# Fitting a nanobody to the ribonuclease P protein

A tryptophan, with the largest side chain a protein can offer, sits on a strand of the ribonuclease P protein component from Magnetovibrio sp., right beside a lysine. That strand runs through the site where our binder, a 126-residue nanobody, is modelled.

The target: MPTVQSNSVTITRLKRRSDFVSITRRGQKWATPGLVLQSHRRKGAETTSRDGIRVGFTVTKKVGNAVIRNRARRRLKAVAGDIIATHGQDLTDYVLIGRAGTLKRPYALLVSDLKTAMQRLNAYRA

The starting nanobody: QVQLVESGGGLVQAGDSLRLSCAASGRTVSDFVMAWFRQAPGKEREFVAAIGWDGRNTYYADSVRGRFTISKDNAKNTVNLRMNSLKSEDTAIYYCAALEDRGIIGPPYPEDVDYWGQGTQVTVSS

Modelled complex:
């Protein structure tokens, strides 16, 4: 279930704050109406993880209370599951950041947002 | 904690050039991603141009690419927008914007903006 048909790349979830801080220092961000994507391609010197793709989710506090933020997070997880399994680059970290539009934006447009952000960050595997 | 004051707006003829300036006080423009947005009557505030915190990366809306140039002047603590080949469609209130998140590359959205100026009117008559 964790792996998708297209290749042997393993996808792991980022959960610890220290992981997010590391990516924030090294990654670039692309904003869309439904989400902000941050990505970082790991190099050989960053060999602490050989897990292929790592994906994290966060939602800024200004989006709402914990219930609202959890709903936004669930929507982001759904979008990432559909797209990163197919189009994610190996040895790349992705952080999807929820924003005000994450809850209201139609799902298909969130998918479009993620694909666009991946392409703009040079983190989209065709 | 930064104040932004736009100047340089006015009434011009189609085809003319105009230069907007945004004076920052309280903090230096090098602390921020700086941007210009505009709002035409009956429309939403839209992105025009952005410049990265170090002045190296610039981004433009498709409607202004090749006609407008964003720049920073760190010595005067200003951000400028040179507008050439003005069209009636450029008529709007132009707003200076500053973003705390220096990691954002590409076009920012209004919700990414931490500080707004008061706006300056640009009117282009045919």
């Amino acid at each position: 279930m964790p792996t998708v048909q297209s290749n042997s790349v393993t996808i792991t979830r980022l959960k610890r704050r220290s992981d997010f801080v590391s990516i924030t220092r090294r990654g670039q961000k692309w904003a869309t109406p439904g989400l902000v994507l941050q990505s970082h391609r790991r190099k050989g010197a960053e060999t602490t993880s050989r897990d292929g793709i790592r994906v994290g989710f966060t939602v800024t506090k200004k989006v709402g209370n914990a219930v609202i933020r959890n709903r936004a997070r669930r929507r982001l997880k759904a979008v990432a599951g559909d797209i990163i399994a197919t189009h994610g680059q190996d040895l790349t970290d992705y952080v999807l950041i929820g924003r005000a539009g994450t809850l209201k934006r139609p799902y298909a447009l969130l998918v479009s947002d993620l694909k666009t952000a991946m392409q703009r960050l040079n983190a989209y595997r065709a | 904690q930064v104040q932004l004051v736009e100047s340089g707006g006015g009434l011009v003829q189609a085809g003319d050039s105009l230069r907007l300036s945004c004076a920052a006080s309280g903090r230096t423009v090098s602390d921020f991603v700086m941007a210009w947005f505009r709002q035409a009557p009956g429309k939403e505030r839209e992105f025009v141009a952005a410049i990265g915190w170090d002045g190296r990366n610039t981004y433009y809306a498709d409607s202004v690419r090749g006609r407008f140039t964003i720049s920073k002047d760190n010595a005067k603590n200003t951000v400028n927008l040179r507008m050439n080949s003005l069209k009636s469609e450029d008529t709007a209130i132009y707003y200076c914007a500053a973003l705390e998140d220096r990691g954002i590359i590409g076009p920012p959205y209004p919700e990414d903006v931490d500080y707004w100026g008061q706006g300056t009117q640009v009117t282009v008559s045919s």

Residues are numbered sequentially along each chain, without antibody numbering conventions. All structures and outcomes here come from computer predictions of the interface, not from measurements.

The nanobody's CDR3 loop lies along the target from Gln28 to Pro33, including Lys29 and Trp30, and also reaches the target's Arg99 and Leu121. Each round edits the baseline, meaning the best design so far. Every edit is in the binder, and in CDR3 unless noted.

## Round 1: D101Y and G103W

The binder's Asp101 forms a salt bridge with the target's Lys29, and Gly103 hydrogen-bonds to that lysine, backbone to backbone. Is there a binding penalty for making both aromatic?

Prediction: Yes, a penalty.

The variant has no reliable pose. Tyrosine gives up the charge pair and tryptophan may crowd the strand, but either edit could be responsible.

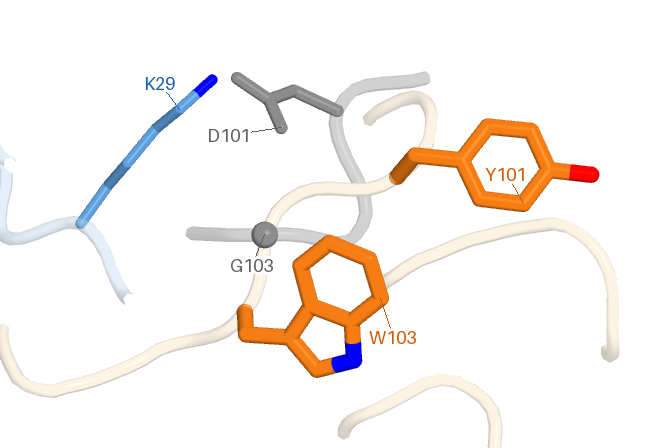
D101Y and G103W near target Lys29, laid onto the baseline pose, with old side chains gray, new ones orange and target residues blue. Here and below, any dashes link polar atoms that lie close in one sampled model; only those that persist from model to model count as bonds in the text.

## Round 2: L99A

The binder's Leu99 makes no consistent contact with the target. What does trimming it to alanine do to the interaction?

Prediction: It loosens the interaction.

The model no longer places the nanobody with confidence. Contacts don't explain this, though leucine may help support the loop. We keep the starting design.

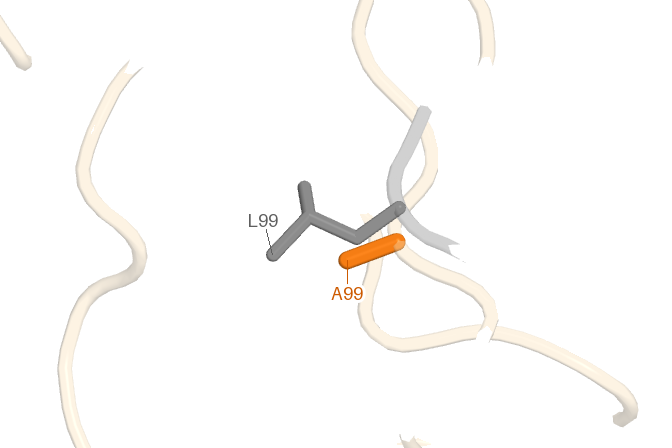
L99A, with no target residue close enough to draw.

## Round 3: I105K and E111D

The binder's Ile105 rests against the target's Gln28 and Leu121 and shares a backbone hydrogen bond with Lys29. Its Glu111 forms a salt bridge with target Arg99. Which bin does this double edit belong in: stronger binder, weaker binder or no change?

Prediction: Weaker binder.

No dependable pose emerges. Lysine puts a charge beside a greasy leucine, and aspartate shortens the reach toward the arginine. Either could hurt.

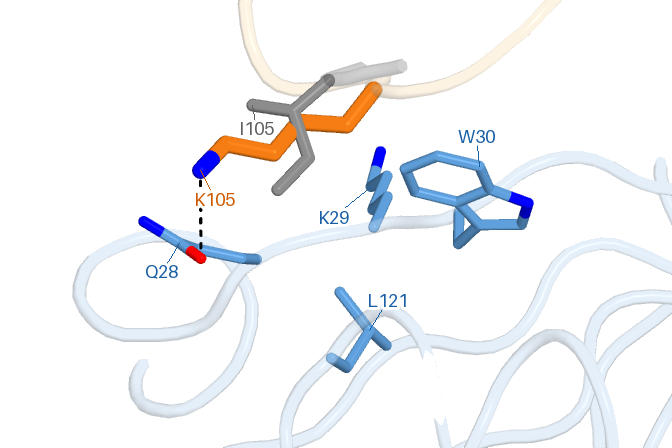
I105K with target Gln28, Lys29, Trp30 and Leu121.

## Round 4: G103P

The binder's Gly103 touches target Lys29 only through their backbone hydrogen bond. Does proline here weaken binding?

Prediction: Yes, it does.

The placement becomes uncertain. Proline has no backbone NH and restricts the chain's shape, which probably makes pairing with the target strand harder.

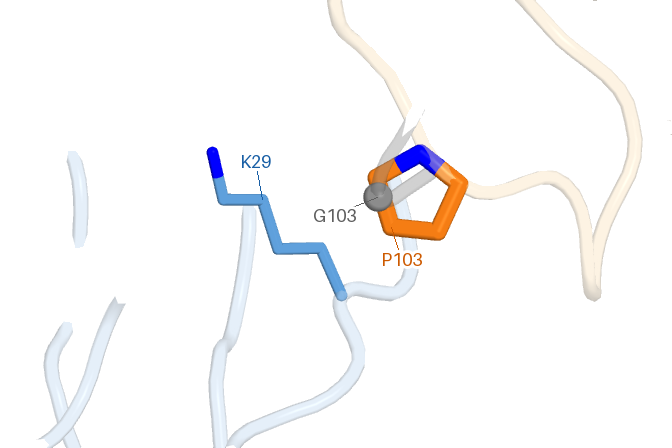
G103P near target Lys29, laid onto the baseline pose.

## Round 5: V113I

The binder's Val113 has no lasting contact with the target. How does the slightly larger isoleucine fare against the baseline?

Prediction: About equally.

Ile113 also stays off the target. Elsewhere, the binder's Ile104 gains contact with target Lys29, and Ile105 with Trp30, without a clear benefit. The edit is not kept.

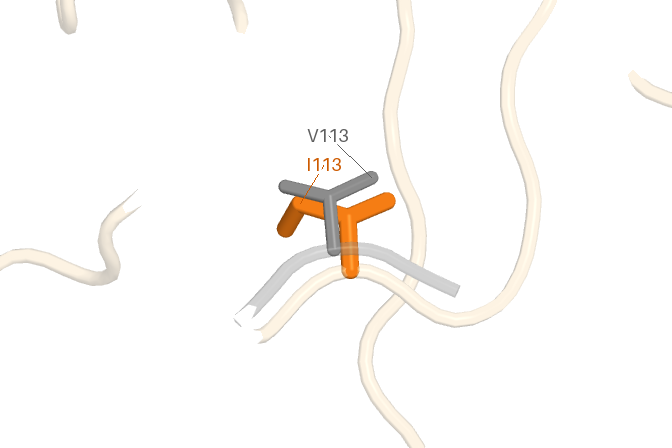
V113I, with no target residue near enough to show.

## Round 6: P107V

The binder's Pro107 lies against the target's Trp30. Does valine carry a binding penalty?

Prediction: It does.

The model finds no convincing pose. Proline rings sit well on aromatic faces and stiffen loops, so valine may lose both fit and shape despite its similar size.

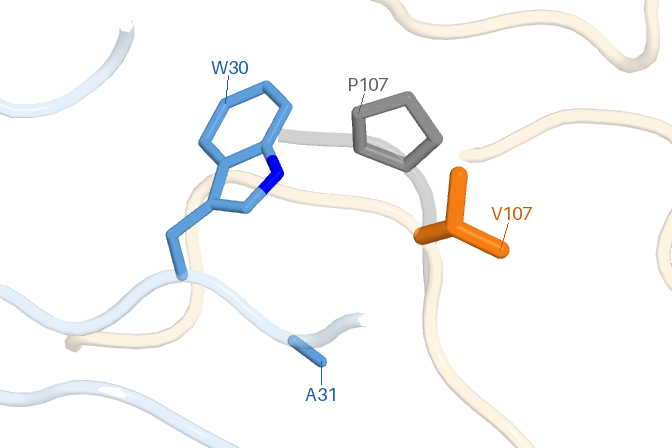
P107V beside target Trp30 and Ala31.

## Round 7: E111V

The binder's Glu111 leans on target Arg99 and pairs with its charge. What does valine do to the interaction?

Prediction: It loosens it.

The complex cannot be modelled with confidence. A short, uncharged side chain cannot make the salt bridge, and that loss is the likely cause.

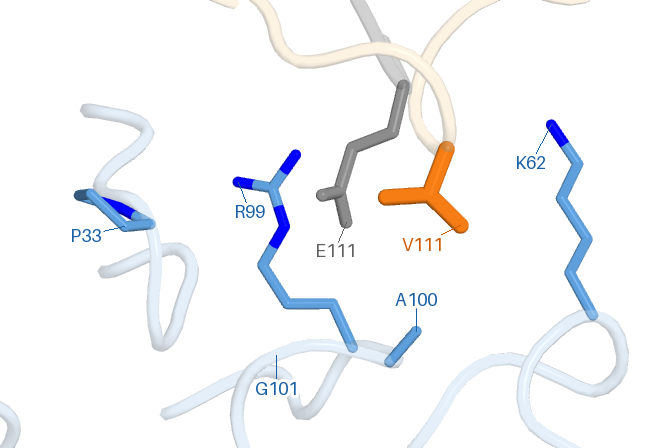
E111V with target Pro33, Lys62, Arg99, Ala100 and Gly101.

## Round 8: I105D and Y109W

The binder's Ile105 contacts the target's Gln28, Lys29 and Leu121, while Tyr109 covers Ala31, Thr32 and Pro33. With both replaced, is this a stronger binder, a weaker one or unchanged?

Prediction: A weaker binder.

There is no trustworthy pose. Charge at binder position 105 may suit its partly nonpolar surroundings poorly, as in round 3, but tryptophan could also be too large for the tyrosine's spot.

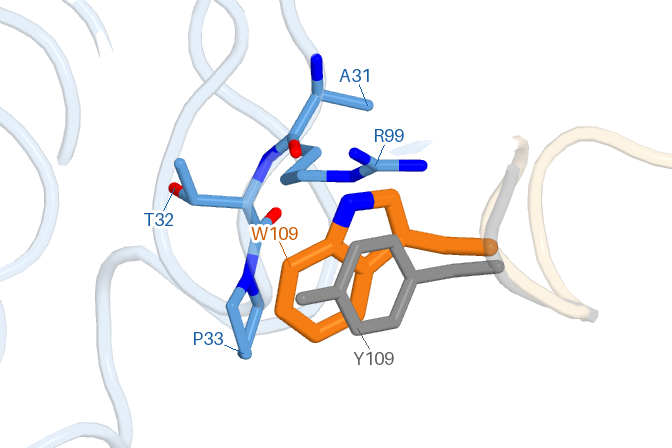
Y109W with target Ala31, Thr32, Pro33 and Arg99, laid onto the baseline pose.

## Round 9: G103R

The binder's Gly103 offers target Lys29 a backbone hydrogen bond and no side chain. Does arginine weaken binding?

Prediction: No, it strengthens it greatly.

Arg103 keeps the hydrogen bond and settles against the target's Gly27 and Lys29. The binder's Ile104 also meets Lys29, and Tyr59 in CDR2 reaches Trp30. Arginine forms no salt bridge here, so its long carbon stem probably helps by covering surface that glycine leaves bare. This becomes the baseline.

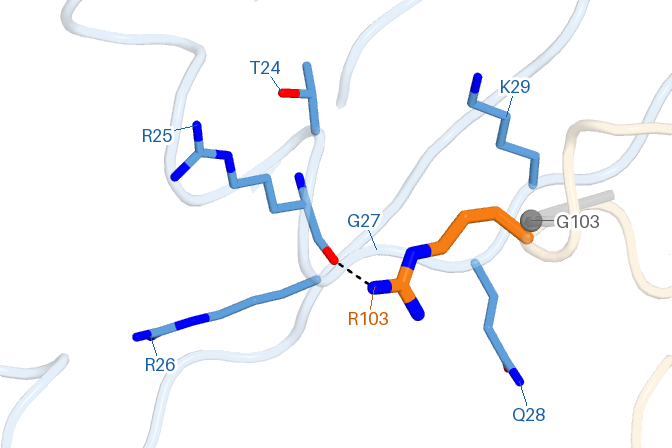
G103R beside the target stretch from Thr24 to Lys29.

## Round 10: R103L and P108L

The binder's Arg103 lies against target Gly27 and Lys29, while Pro108 has no regular target contact. How does leucine at both positions fare against the baseline?

Prediction: It fares better.

Leu103 retains the backbone hydrogen bond and touches the target's Arg25 and Gly27, while Leu108 stays off the target. Leucine may preserve packing while removing a positive charge from a basic patch, or the edit at 108 may reshape the loop. The credit cannot be divided, and both edits carry forward.

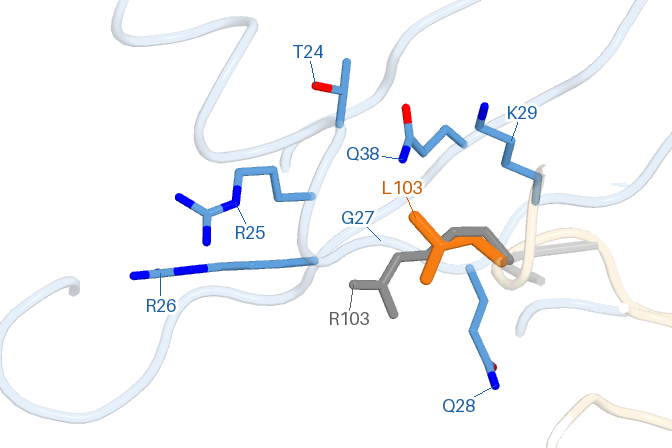
R103L with target Thr24 to Lys29 and Gln38.

## Round 11: L103G

The binder's Leu103 contacts target Arg25 and Gly27 and hydrogen-bonds to the Lys29 backbone. Is there any binding penalty for returning to glycine?

Prediction: Yes, a large one.

The hydrogen bond survives, but the side-chain packing disappears. Together with round 9, this suggests that backbone pairing alone leaves much of this position's value unused. Leucine stays.

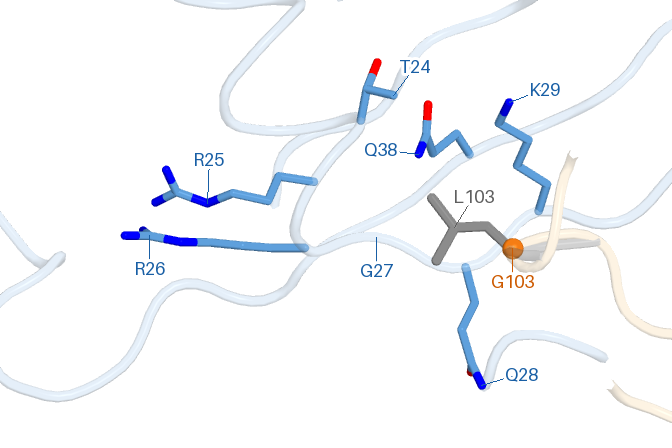
L103G with target Thr24 to Lys29 and Gln38.

## Round 12: Y59N and D112G

The binder's Tyr59, in CDR2, rests on target Trp30, and its Asp112 forms a salt bridge with target Arg99. What do these edits do to the interaction?

Prediction: They loosen it severely.

No reliable pose remains. An aromatic contact and a charge pair are removed together, so we cannot tell which matters more.

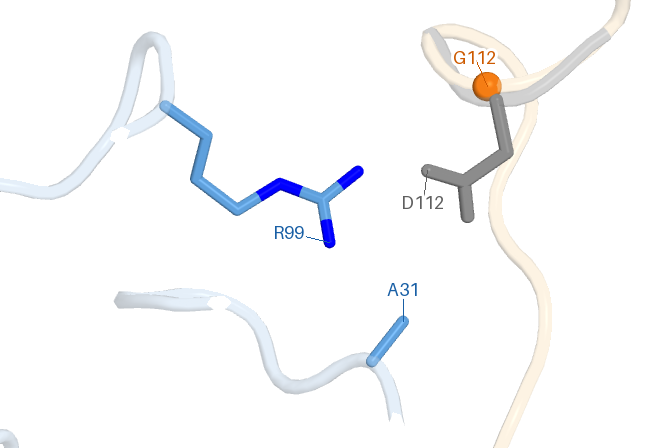
D112G near target Ala31 and Arg99, laid onto the baseline pose.

## Round 13: Y59W and Y109V

The binder's Tyr59 meets target Trp30 from CDR2, and Tyr109 spans the target's Ala31 to Pro33. If one grows and the other shrinks, which bin is it: stronger, weaker or no change?

Prediction: Much weaker.

The nanobody's position is left in doubt. Valine probably covers too little of the strand, and tryptophan may fit badly against Trp30, but neither is tested alone.

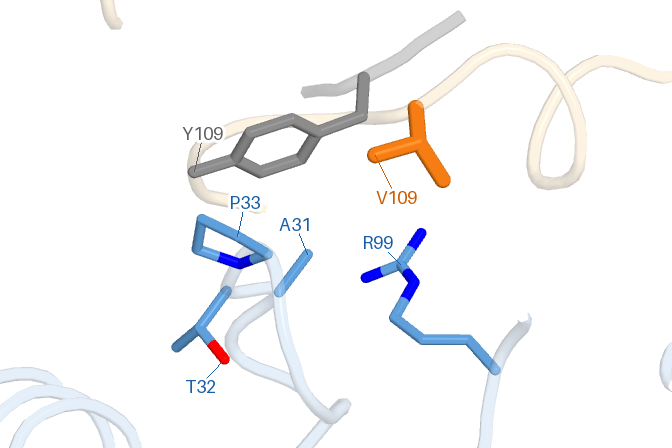
Y109V with target Ala31, Thr32, Pro33 and Arg99.

## Round 14: L99A

The binder's Leu99 still has no consistent target contact, and the baseline now carries Leu103 and Leu108. Does alanine weaken binding here?

Prediction: No, it strengthens it.

Ala99 stays off the target too, so contacts offer no explanation. The same edit loses in round 2, which suggests that its effect depends on the rest of the loop. L99A joins the baseline.

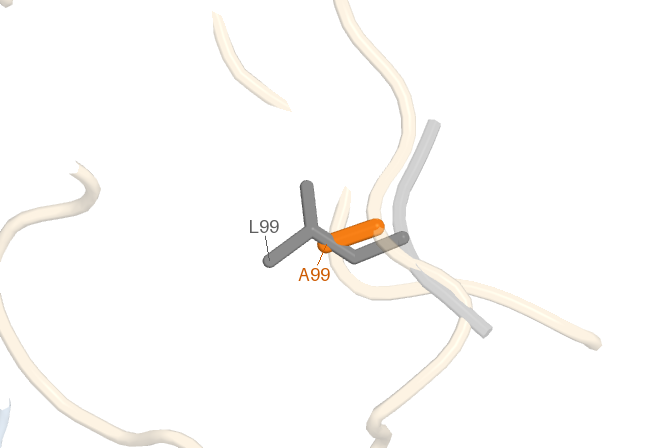
L99A, with no target residue within drawing range.

## Round 15: Y59I and D101E

The binder's Tyr59, in CDR2, touches target Trp30, and Asp101 makes its salt bridge with Lys29. How does this variant fare against the baseline?

Prediction: Far worse.

The pose shifts, and neither new residue holds a contact with the target. The binder's Glu111 also loses a hydrogen bond to the backbone of target Ala100. Keeping the negative charge does not preserve the arrangement, perhaps because glutamate is too long, or because the aromatic ring at 59 is gone.

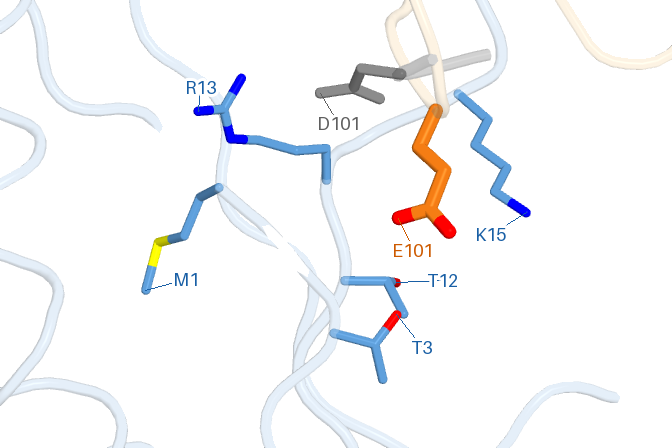
D101E with target Met1, Thr3, Thr12, Arg13 and Lys15, the baseline binder laid onto the variant's pose.

## Round 16: I104V

The binder's Ile104 sits against target Lys29. Any binding penalty from valine?

Prediction: None, and no bonus either.

Val104 makes the same contact, so isoleucine's extra carbon seems to add little. The baseline keeps Ile104.

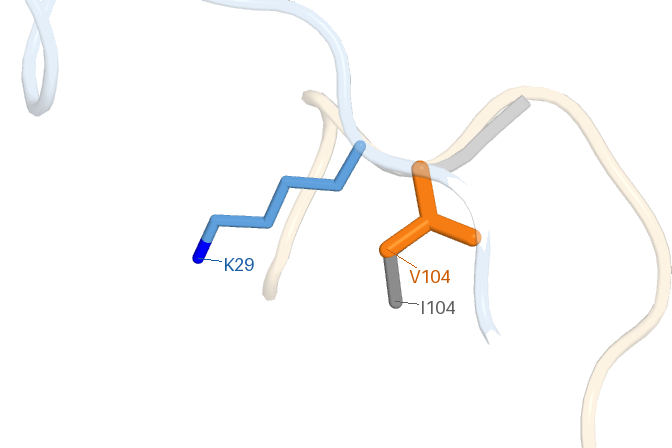
I104V beside target Lys29.

## Round 17: Y109S

The binder's Tyr109 lies across the target's Ala31, Thr32 and Pro33. What does serine do to the interaction?

Prediction: It loosens it drastically.

The model cannot settle on a pose. Serine keeps a hydroxyl but lacks the ring and its reach, so broad packing is probably what tyrosine supplies. The edit is dropped.

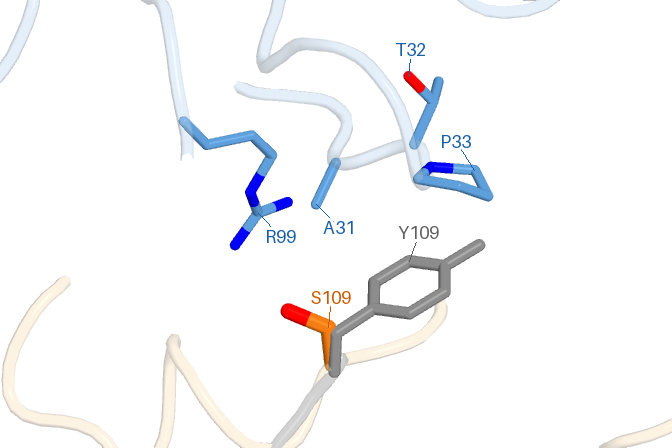
Y109S with target Ala31, Thr32, Pro33 and Arg99, laid onto the baseline pose.

## The best design

The round 14 design is the overall best. It differs from the start by L99A, G103L and P108L, has a confidently modelled interface and is predicted to bind far better.

Its sequence: QVQLVESGGGLVQAGDSLRLSCAASGRTVSDFVMAWFRQAPGKEREFVAAIGWDGRNTYYADSVRGRFTISKDNAKNTVNLRMNSLKSEDTAIYYCAAAEDRLIIGPLYPEDVDYWGQGTQVTVSS

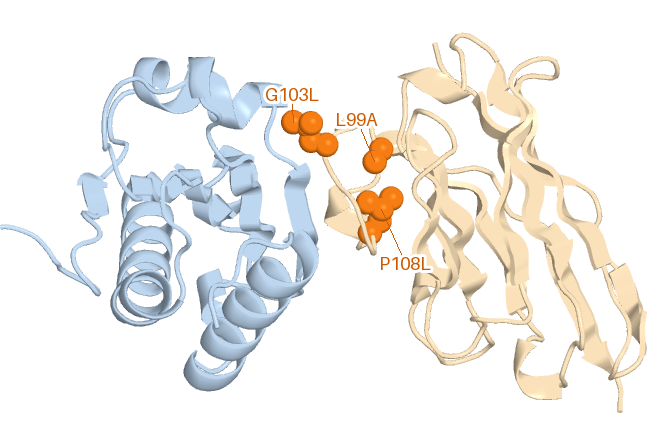
The whole final complex, target pale blue and binder pale orange, with side chains that differ from the start as orange spheres.

## What this target wants

The predictions favor a CDR3 that pairs with the backbone of target Lys29 through binder positions 103 and 105. Position 103 does best with a side chain that packs near target Gly27 and Lys29: leucine in the best design, with arginine also well ahead of glycine. Position 104 accepts isoleucine or valine. Ile105 supplies nonpolar contact with the target's Gln28, Trp30 and Leu121.

Along the strand, the models favor rings, with the binder's Pro107 and Tyr59 on target Trp30 and Tyr109 across Ala31 to Pro33. The target's positive charges are met by acids, binder Asp101 for Lys29 and Glu111 and Asp112 for Arg99. Support for Tyr59, Asp101, Ile105 and Asp112 is less direct, since they are only ever edited in pairs.

The predictions argue against glycine or proline at binder position 103, valine at 107 or 111, a small residue at 109 and, more tentatively, a charge at 105. Positions away from the target need judging in context: alanine at binder position 99 is favored only in the loop that already carries Leu103 and Leu108.